Q: The target is human Tim13, a mitochondrial import inner membrane translocase subunit, and the binder is an antibody Fv.

Target sequence: MEGGFGSDFGGSGSGKLDPGLIMEQVKVQIAVANAQELLQRMTDKCFRKCIGKPGGSLDNSEQKCIAMCMDRYMDAWNTVSRAYNSRLQRERANM

Starting design: VH: QVQLVQSGAEVKKPGASVKVSCKAFGYEFESYRIHWVRQAPGQGLEWVGWIRPDDGDTNYAQKFQGRVTMTRDTSISTAYMELSRLRSDDTAVYYCARFVAFQFALDIWGQGTMVTVSS VL: DIQMTQSPSSVSASVGDRVTIACRASESVLIFLNWYQQRPGKAPQLLIYAASTRASGVPSRFSGSGSGTDFTLTINSLQPEDFATYYCQQGPIGPLTFGGGTKLEIK

Computed backbone of the complex, before any changes:
């Protein structure tokens, strides 16, 4: 990880939090918490994957590709958000 | 017109099995999950599980794990739910519904199939 | 599993009234909360998705609001066809779960 919190960066000592890992977890939390941005990112990713040329309408093959792409992206997001919520509940119980 | 049409009502004895069908019209059947939701008389909605028609993958509510099997036949755009070892408290209307990922919602529902389990 | 609690379980109202129905999730579902209308003897129909977006063909007298754990369905100027049972439902987090329903009866 890039520099930041003195001797904790880059190598992460035993028992210290890695600033790079913290930033990745913050990015995941922001994406999970921002449902509108999640939908926009899913749509953008699936559009880029399924549509080779911008146009005014989608054919059946493109619509199918987008629908299935968004279904798989939703699965990945659901897995991440369940893991995150489980960790928050364990941290609250240990307070 | 997009719709889901289910098989007719069934009367079964305890211990038997029932298989309900759900035929899709007017859309790409393989592109959307089919969820099964049941409703006992006078009661609320209870999720049973889903099938992904593209690859046949399934997910069942833990309450039904081991007793429910969901399948599909993509050549006739039809999903199936089979519930085995029926009990009287399985008496319910069973609905199939299409799940739309970009809405995270069940947008089209079948008309329901009444399954009555009585001796 | 996320528990969905609806209140009230029933409400009596007159044509023209304004009715508010509440739904609470046991943990945050962000905005992924849906509302369904079920008329007697009929299948449920999608009314609102993503907390506040009306499904196609749904009259503007229906509105939804909320995020996180607390959500509200409001029906302005009730019509005779609005006397039905209303369900909230969360997805995509874990198994889909439904609220217990709110029966809206004519006074």
């Amino acid at each position: 990880m890039e520099g930041g919190f003195g001797s904790d960066f880059g190598g992460s000592g035993s028992g210290k939090l890695d600033p790079g890992l913290i930033m990745e977890q913050v990015k995941v939390q922001i994406a999970v918490a921002n449902a509108q941005e999640l939908l926009q990112r899913m749509t953008d990713k699936c559009f880029r994957k399924c549509i080779g040329k911008p146009g005014g309408s989608l054919d059946n093959s493109e619509q199918k590709c987008i629908a299935m792409c968004m279904d798989r992206y939703m699965d990945a997001w659901n897995t991440v958000s369940r893991a995150y919520n489980s960790r928050l509940q364990r941290e609250r119980a240990n307070m | 017109q997009v719709q889901l049409v289910q098989s007719g009502a069934e009367v079964k004895k305890p211990g038997a099995s029932v298989k309900v069908s759900c035929k899709a019209f007017g859309y790409e059947f393989e592109s959307y999950r089919i969820h099964w939701v049941r409703q006992a008389p006078g009661q609320g909605l209870e999720w049973v599980g889903w099938i992904r028609p593209d690859d046949g993958d399934t997910n069942y509510a833990q309450k039904f794990q081991g007793r429910v099997t969901m399948t599909r036949d993509t050549s006739i755009s039809t999903a199936y739910m089979e519930l085995s070892r029926l009990r009287s408290d399985d008496t319910a209307v069973y609905y199939c519904a299409r799940f739309v990922a970009f809405q995270f919602a069940l947008d089209i529902w079948g008309q329901g199939t009444m399954v009555t389990v009585s001796s | 599993d996320i528990q969905m609690t609806q209140s009230p379980s029933s409400v009596s109202a007159s044509v023209g009234d304004r009715v508010t129905i509440a739904c609470r999730a046991s943990e945050s579902v962000l905005i992924f909360l849906n509302w369904y209308q079920q008329r007697p003897g009929k299948a449920p129909q999608l009314l609102i998705y993503a907390a506040s977006t009306r499904a196609s063909g749904v009259p503007s007298r229906f509105s939804g609001s909320g995020s996180g754990t607390d959500f509200t369905l409001t029906i302005n100027s009730l019509q005779p066809e609005d006397f039905a049972t209303y369900y909230c439902q969360q997805g995509p987090i874990g198994p889909l779960t439904f609220g217990g329903g709110t029966k809206l009866e004519i006074k």

How does this design sit on the target?

A: The prediction does not settle on a placement, so no starting contacts can be trusted. Every structure and outcome here is computed, and none is measured. Binder residues carry H: or L: for the heavy or light chain, target residues have no prefix, and numbering runs sequentially along each chain.

Q: What does H:F104M + L:G94T do?

A: Computed binding goes down. A flexible methionine replaces an aromatic ring in CDR-H3, and a glycine in CDR-L3 acquires a branched side chain. Without a reliable placement, contacts cannot explain the loss. The start remains the working design.

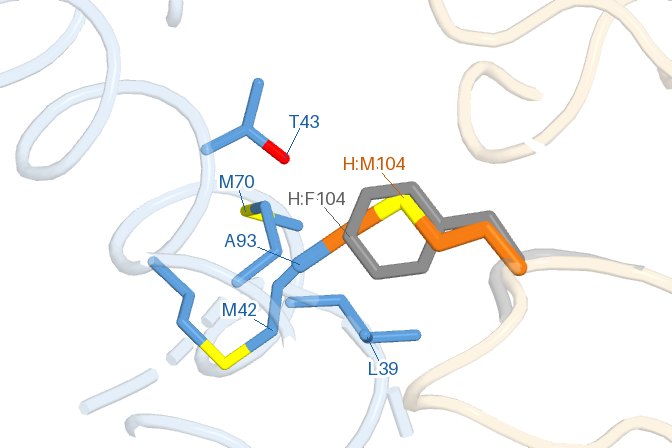
H:F104M near L39, M42 and M70, with the old binder overlaid on the new pose, the old side chain gray, the new one orange and target residues blue. Dashes in these pictures mark polar contacts in a single prediction; the text counts only contacts that most of the models share.

Q: What about L:F32Y + L:G94W?

A: The prediction is about level, and neither edit is kept. Adding a hydroxyl in CDR-L1 and a bulky indole in CDR-L3 leaves the binder's position just as uncertain.

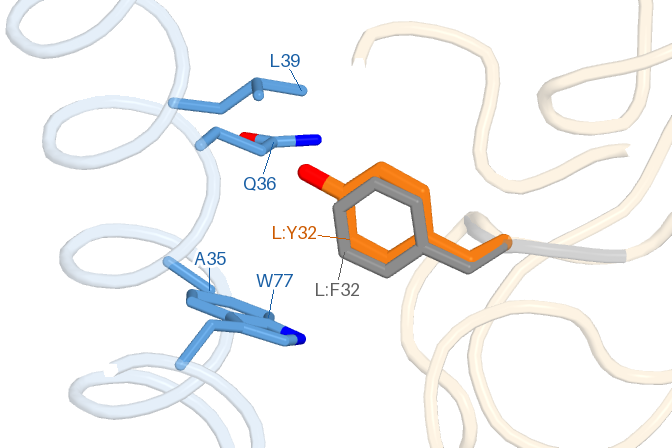
L:F32Y with A35, Q36, L39 and W77, the old binder superposed on the new pose.

Q: And H:E28Y + H:R52S?

A: This pair comes out behind in the prediction. It removes a negative charge from CDR-H1 and a positive one from CDR-H2. Either could matter, but there is no dependable interface in which to tell them apart.

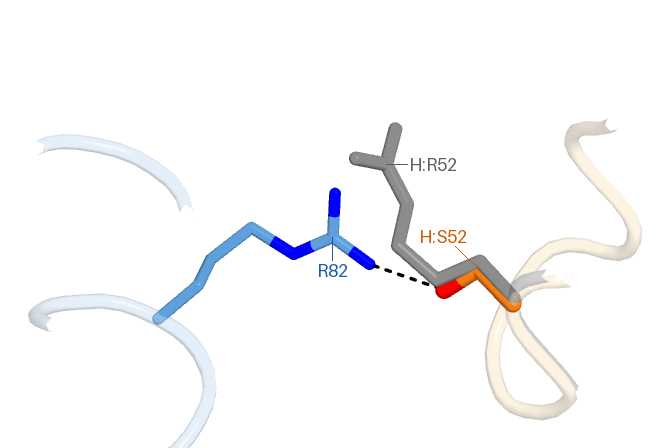
H:R52S near R82, with the old binder laid over the new pose.

Q: How does H:D55W + L:F32I fare?

A: It is expected to reduce affinity. An acid in CDR-H2 becomes a large aromatic, while a CDR-L1 ring becomes a smaller branched side chain. The placement stays unresolved, and so does the cause.

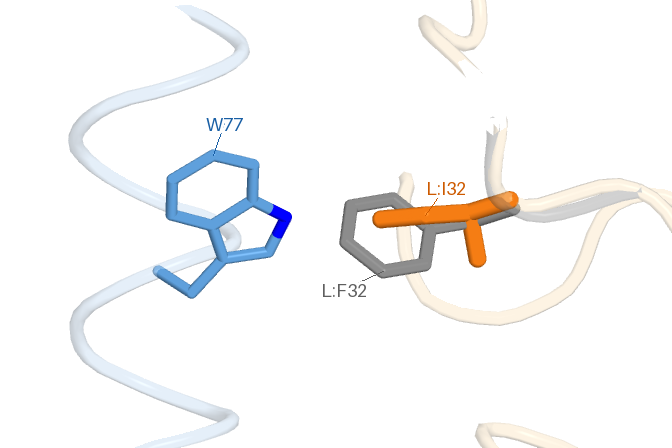
L:F32I beside W77, the old binder aligned to the new pose.

Q: What happens with H:S31M + L:G94T?

A: Computed binding hardly moves. A longer, hydrophobic side chain in CDR-H1, paired with threonine in CDR-L3, is not enough to give the binder a definite position.

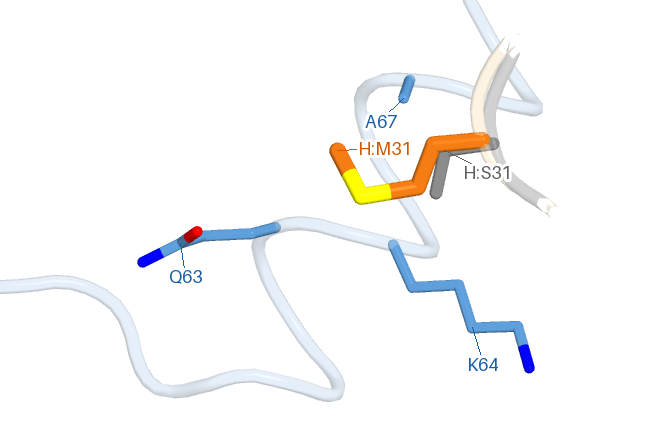
H:S31M with Q63, K64 and A67, the old binder overlaid on the new pose.

Q: And L:G94T alone?

A: It makes no appreciable predicted difference, and the placement is still uncertain. This suggests that the loss in the first step came from H:F104M, alone or in combination with the threonine.

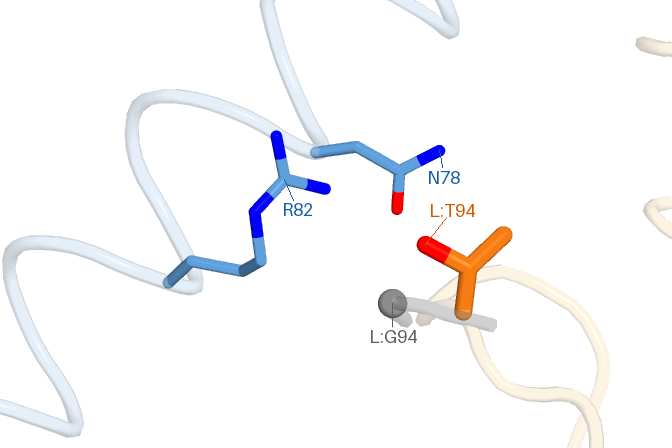
L:G94T near N78 and R82.

Q: What does H:E30D + L:G94Y give?

A: It roughly ties in the prediction, so the start is still the working design. The CDR-H1 acid is shortened, and no clear pose emerges. Threonine, tryptophan and tyrosine have now all replaced L:G94 without evident benefit.

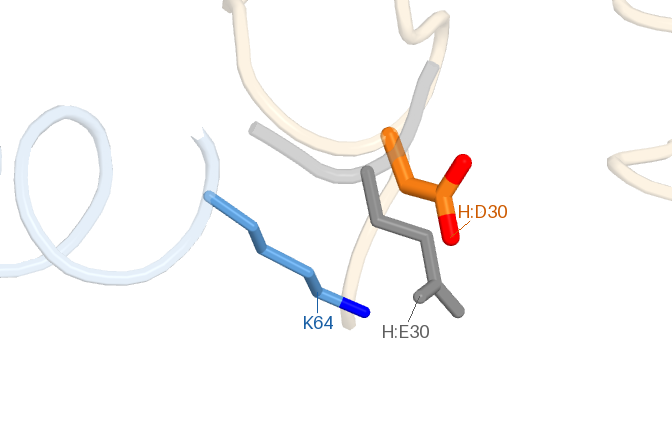
H:E30D beside K64.

Q: What about H:E28D + H:S31M?

A: That is a large predicted gain, and it becomes the working design. The binder now has a well-defined position on a helical surface of the target. H:D28 rests against K64 and forms a salt bridge with it, while H:M31 lies against K64 and A67.

Lysine offers both a charged tip and a hydrocarbon stem, so an acid beside a methionine plausibly suits it. H:S31M brought no gain alongside L:G94T, and H:E28D is never tried alone, so the credit belongs to the pair.

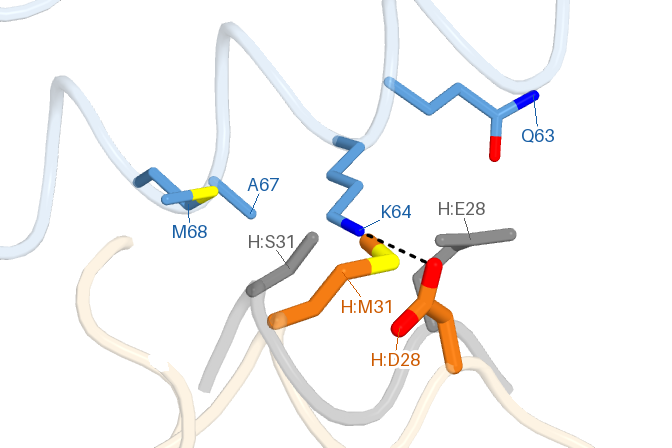
H:E28D + H:S31M with Q63, K64, A67 and M68.

Q: From there, what does H:R33H + H:D55Q do?

A: Computed binding goes down sharply, and the edits are dropped. In the working design, H:R33 in CDR-H1 forms salt bridges with D71 and D75, and H:D55 pairs with R72. Histidine is shorter than arginine and mostly neutral, and glutamine has no charge. The variant loses its defined placement, which suggests that this charge pairing helps hold the binder in position.

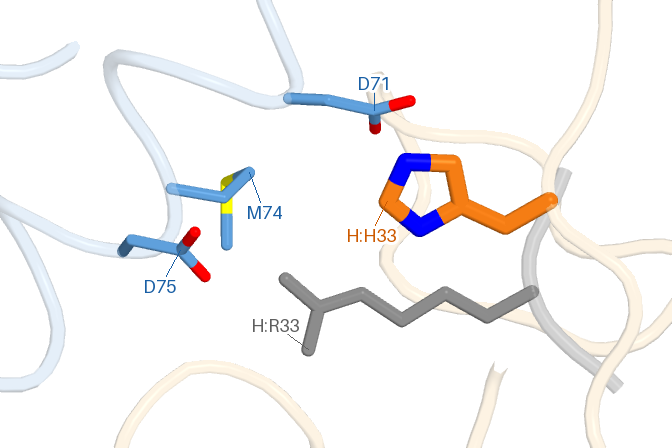
H:R33H with D71, M74 and D75.

Q: How about L:S28L + L:L30I?

A: The variant is expected to be a weaker binder and is set aside. In CDR-L1, L:S28 only grazes A31, whereas leucine there reaches Y84 and L88, with a backbone hydrogen bond to N85. However, L:L30 touches A31, N34, A35 and W77, and isoleucine meets V32 and A35 instead. Heavy-chain contacts shift too: some are gained, but H:D28 no longer rests on K64. The new contacts apparently do not repay the disturbance.

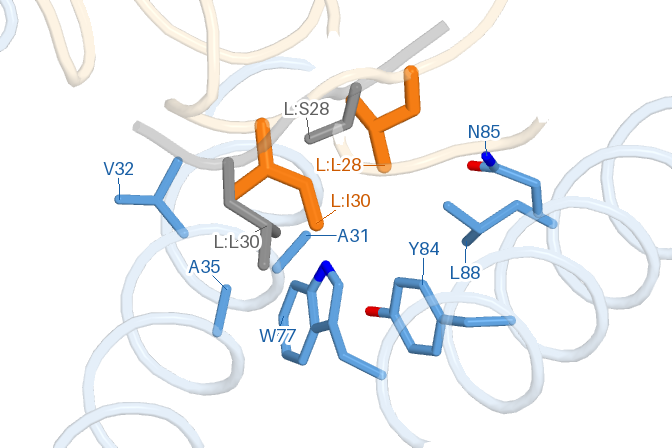
L:S28L + L:L30I with A31, V32, A35, W77, Y84, N85 and L88.

Q: What comes of H:F102H + H:F104Y?

A: Predicted affinity is about unchanged, so the working design stands. Both CDR-H3 rings become more polar. H:F102 sits against M70, which histidine only brushes. Tyrosine at H:104 keeps M74 and hydrogen-bonds to its backbone, but gives up M42. Elsewhere, L:D1 gains a salt bridge to R82 while some packing is lost, so the changes may simply cancel.

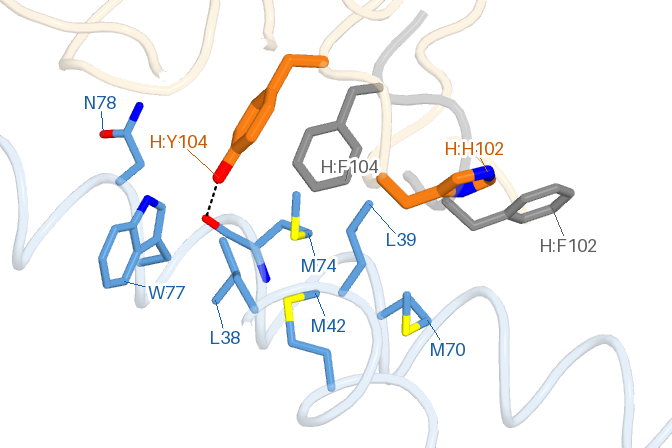
H:F102H + H:F104Y with L39, M42, M70 and M74.

Q: And H:R33K + H:F102P?

A: This comes out ahead in the prediction and is carried forward. Lysine keeps the salt bridges to D71 and D75, and proline keeps the contact with M70. H:M31 picks up Q63 and L:F32 picks up M74, while H:F99 and H:A101 lose some packing. These contacts do not clearly explain the gain. Proline may steady CDR-H3, but this step cannot separate the edits.

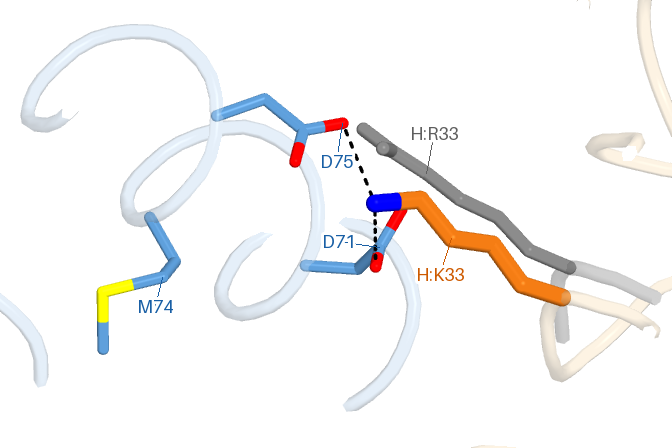
H:R33K with D71, M74 and D75.

Q: What is the effect of H:A101V + L:P92L?

A: Computed binding goes up slightly, and both edits join the working design. Alanine at H:101 only skims the target, whereas valine reaches M42 and M70. In CDR-L3, leucine leans on W77 where proline met M74, and the backbone hydrogen bond to N78 survives. Larger nonpolar side chains seem to suit this patch, though losses elsewhere, including the contact of L:L30 with W77, may limit the benefit.

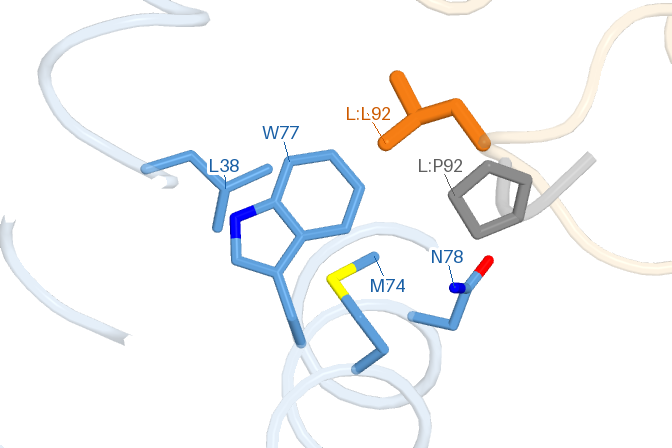
L:P92L with L38, M74, W77 and N78.

Q: What about H:P102F + H:F104M?

A: The result is a predicted loss, and the pair is not kept. The restored phenylalanine at H:102 touches M70 just as proline does. Methionine at H:104 retains M74 but not M42, and H:V101 gains D71. Those contacts alone do not show which edit is responsible.

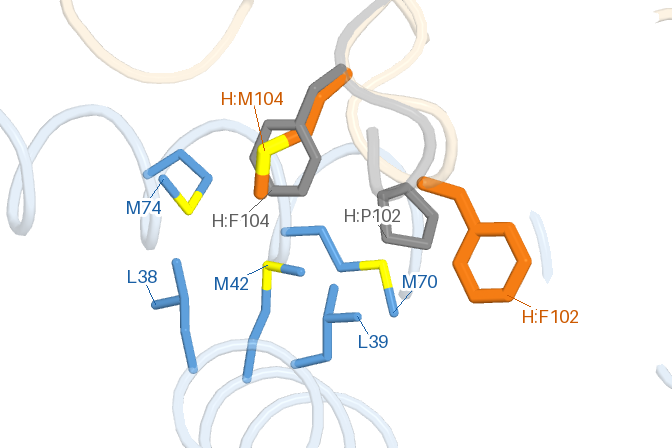
H:P102F + H:F104M with L38, L39, M42, M70 and M74.

Q: How does L:E27Y fare?

A: Computed binding holds about steady, and the glutamate stays. Neither side chain at this CDR-L1 position makes a persistent contact with the target, which probably explains why such different chemistry matters so little.

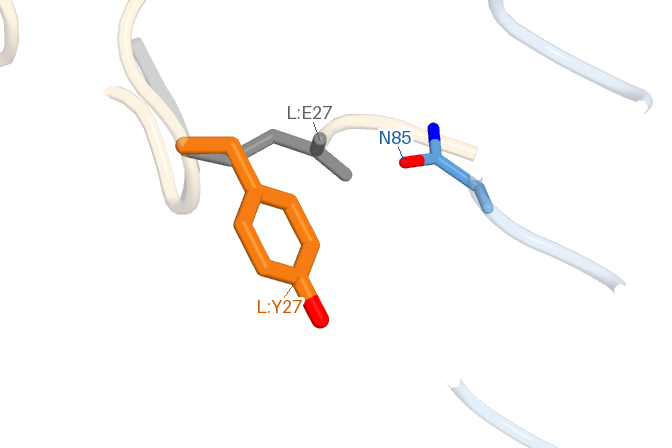
L:E27Y near N85.

Q: And H:R52Y + H:P102W?

A: They are expected to reduce affinity greatly, so the working design is unchanged. H:R52 forms salt bridges with D71 and D75, despite lying against the like-charged R72, and H:P102 contacts M70. After the edits, the binder has no reliable placement. Tyrosine cannot supply the positive charge, and tryptophan may crowd or reshape CDR-H3. Either or both could be the cause.

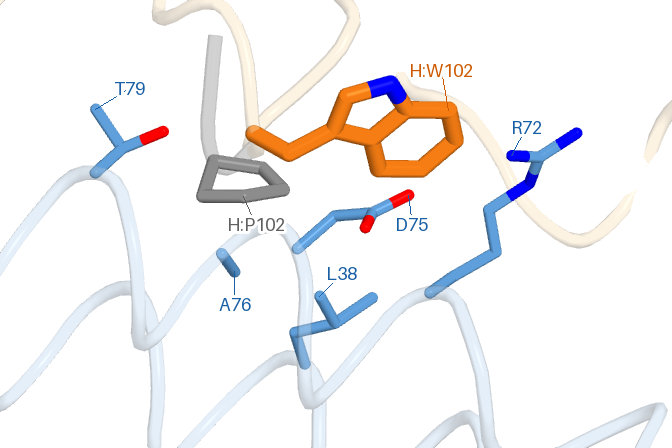
H:P102W with L38, R72, D75, A76 and T79, the old binder superposed on the new pose.

Q: What does H:F104M do by itself?

A: It is expected to enhance affinity, and it is kept. Methionine holds on to M74 and lets go of M42, while H:V101 gains contact with D71. A flexible side chain may let this version of the loop settle more comfortably.

The same edit came out behind when paired with H:P102F, so proline is favored over phenylalanine at H:102 in this setting. It was also part of a predicted loss in the starting design, so its value appears to depend on the surrounding residues.

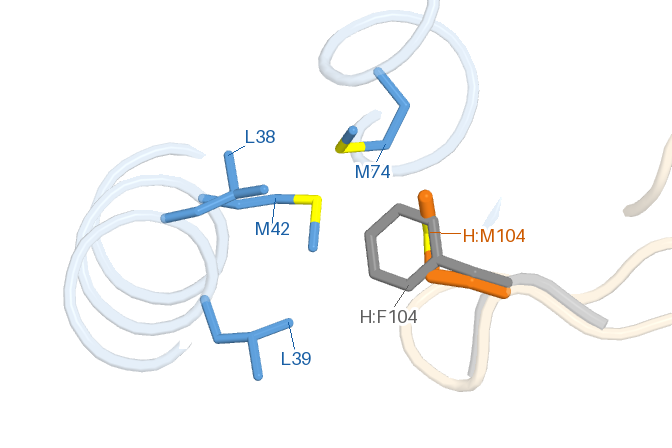
H:F104M with L38, L39, M42 and M74.

Q: Which design ranks highest overall?

A: The one carrying H:E28D + H:S31M + H:R33K + H:A101V + H:F102P + H:F104M + L:P92L. It is expected to be a far stronger binder than the start, and its interface is predicted with confidence.

Final design: VH: QVQLVQSGAEVKKPGASVKVSCKAFGYDFEMYKIHWVRQAPGQGLEWVGWIRPDDGDTNYAQKFQGRVTMTRDTSISTAYMELSRLRSDDTAVYYCARFVVPQMALDIWGQGTMVTVSS VL: DIQMTQSPSSVSASVGDRVTIACRASESVLIFLNWYQQRPGKAPQLLIYAASTRASGVPSRFSGSGSGTDFTLTINSLQPEDFATYYCQQGLIGPLTFGGGTKLEIK

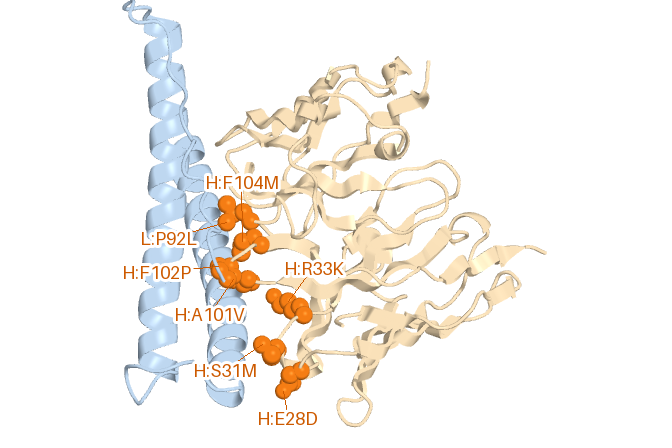
The whole final complex, with the target pale blue, the binder pale orange and side chains that differ from the start as orange spheres.

Q: So what does this target want from a binder?

A: The predictions favor matched charges beside a close-fitting nonpolar patch. Acids at H:28 and H:30 pair with K64, with methionine at H:31 covering K64 and A67. Positive side chains at H:33 and H:52 meet D71 and D75, and aspartates at H:54 and H:55 meet R72.

Against M42, M70 and M74, the favored CDR-H3 combination is valine at H:101, proline at H:102 and methionine at H:104. On the light chain, hydrophobic L:L30, L:I31 and L:F32 cover the stretch from V32 to L39. L:L92 rests on W77, and both it and L:G94 make backbone hydrogen bonds to N78.

The predictions argue against neutralizing H:33, H:52 or H:55, replacing the H:102 proline with a large aromatic, or remodelling L:28 and L:30 together. Most of that evidence comes from paired edits, so it applies more firmly to the combinations than to single positions. Tyrosine at L:27 offers no predicted benefit, and neither do the larger residues at L:94, though those were tried only before the binder had a defined position.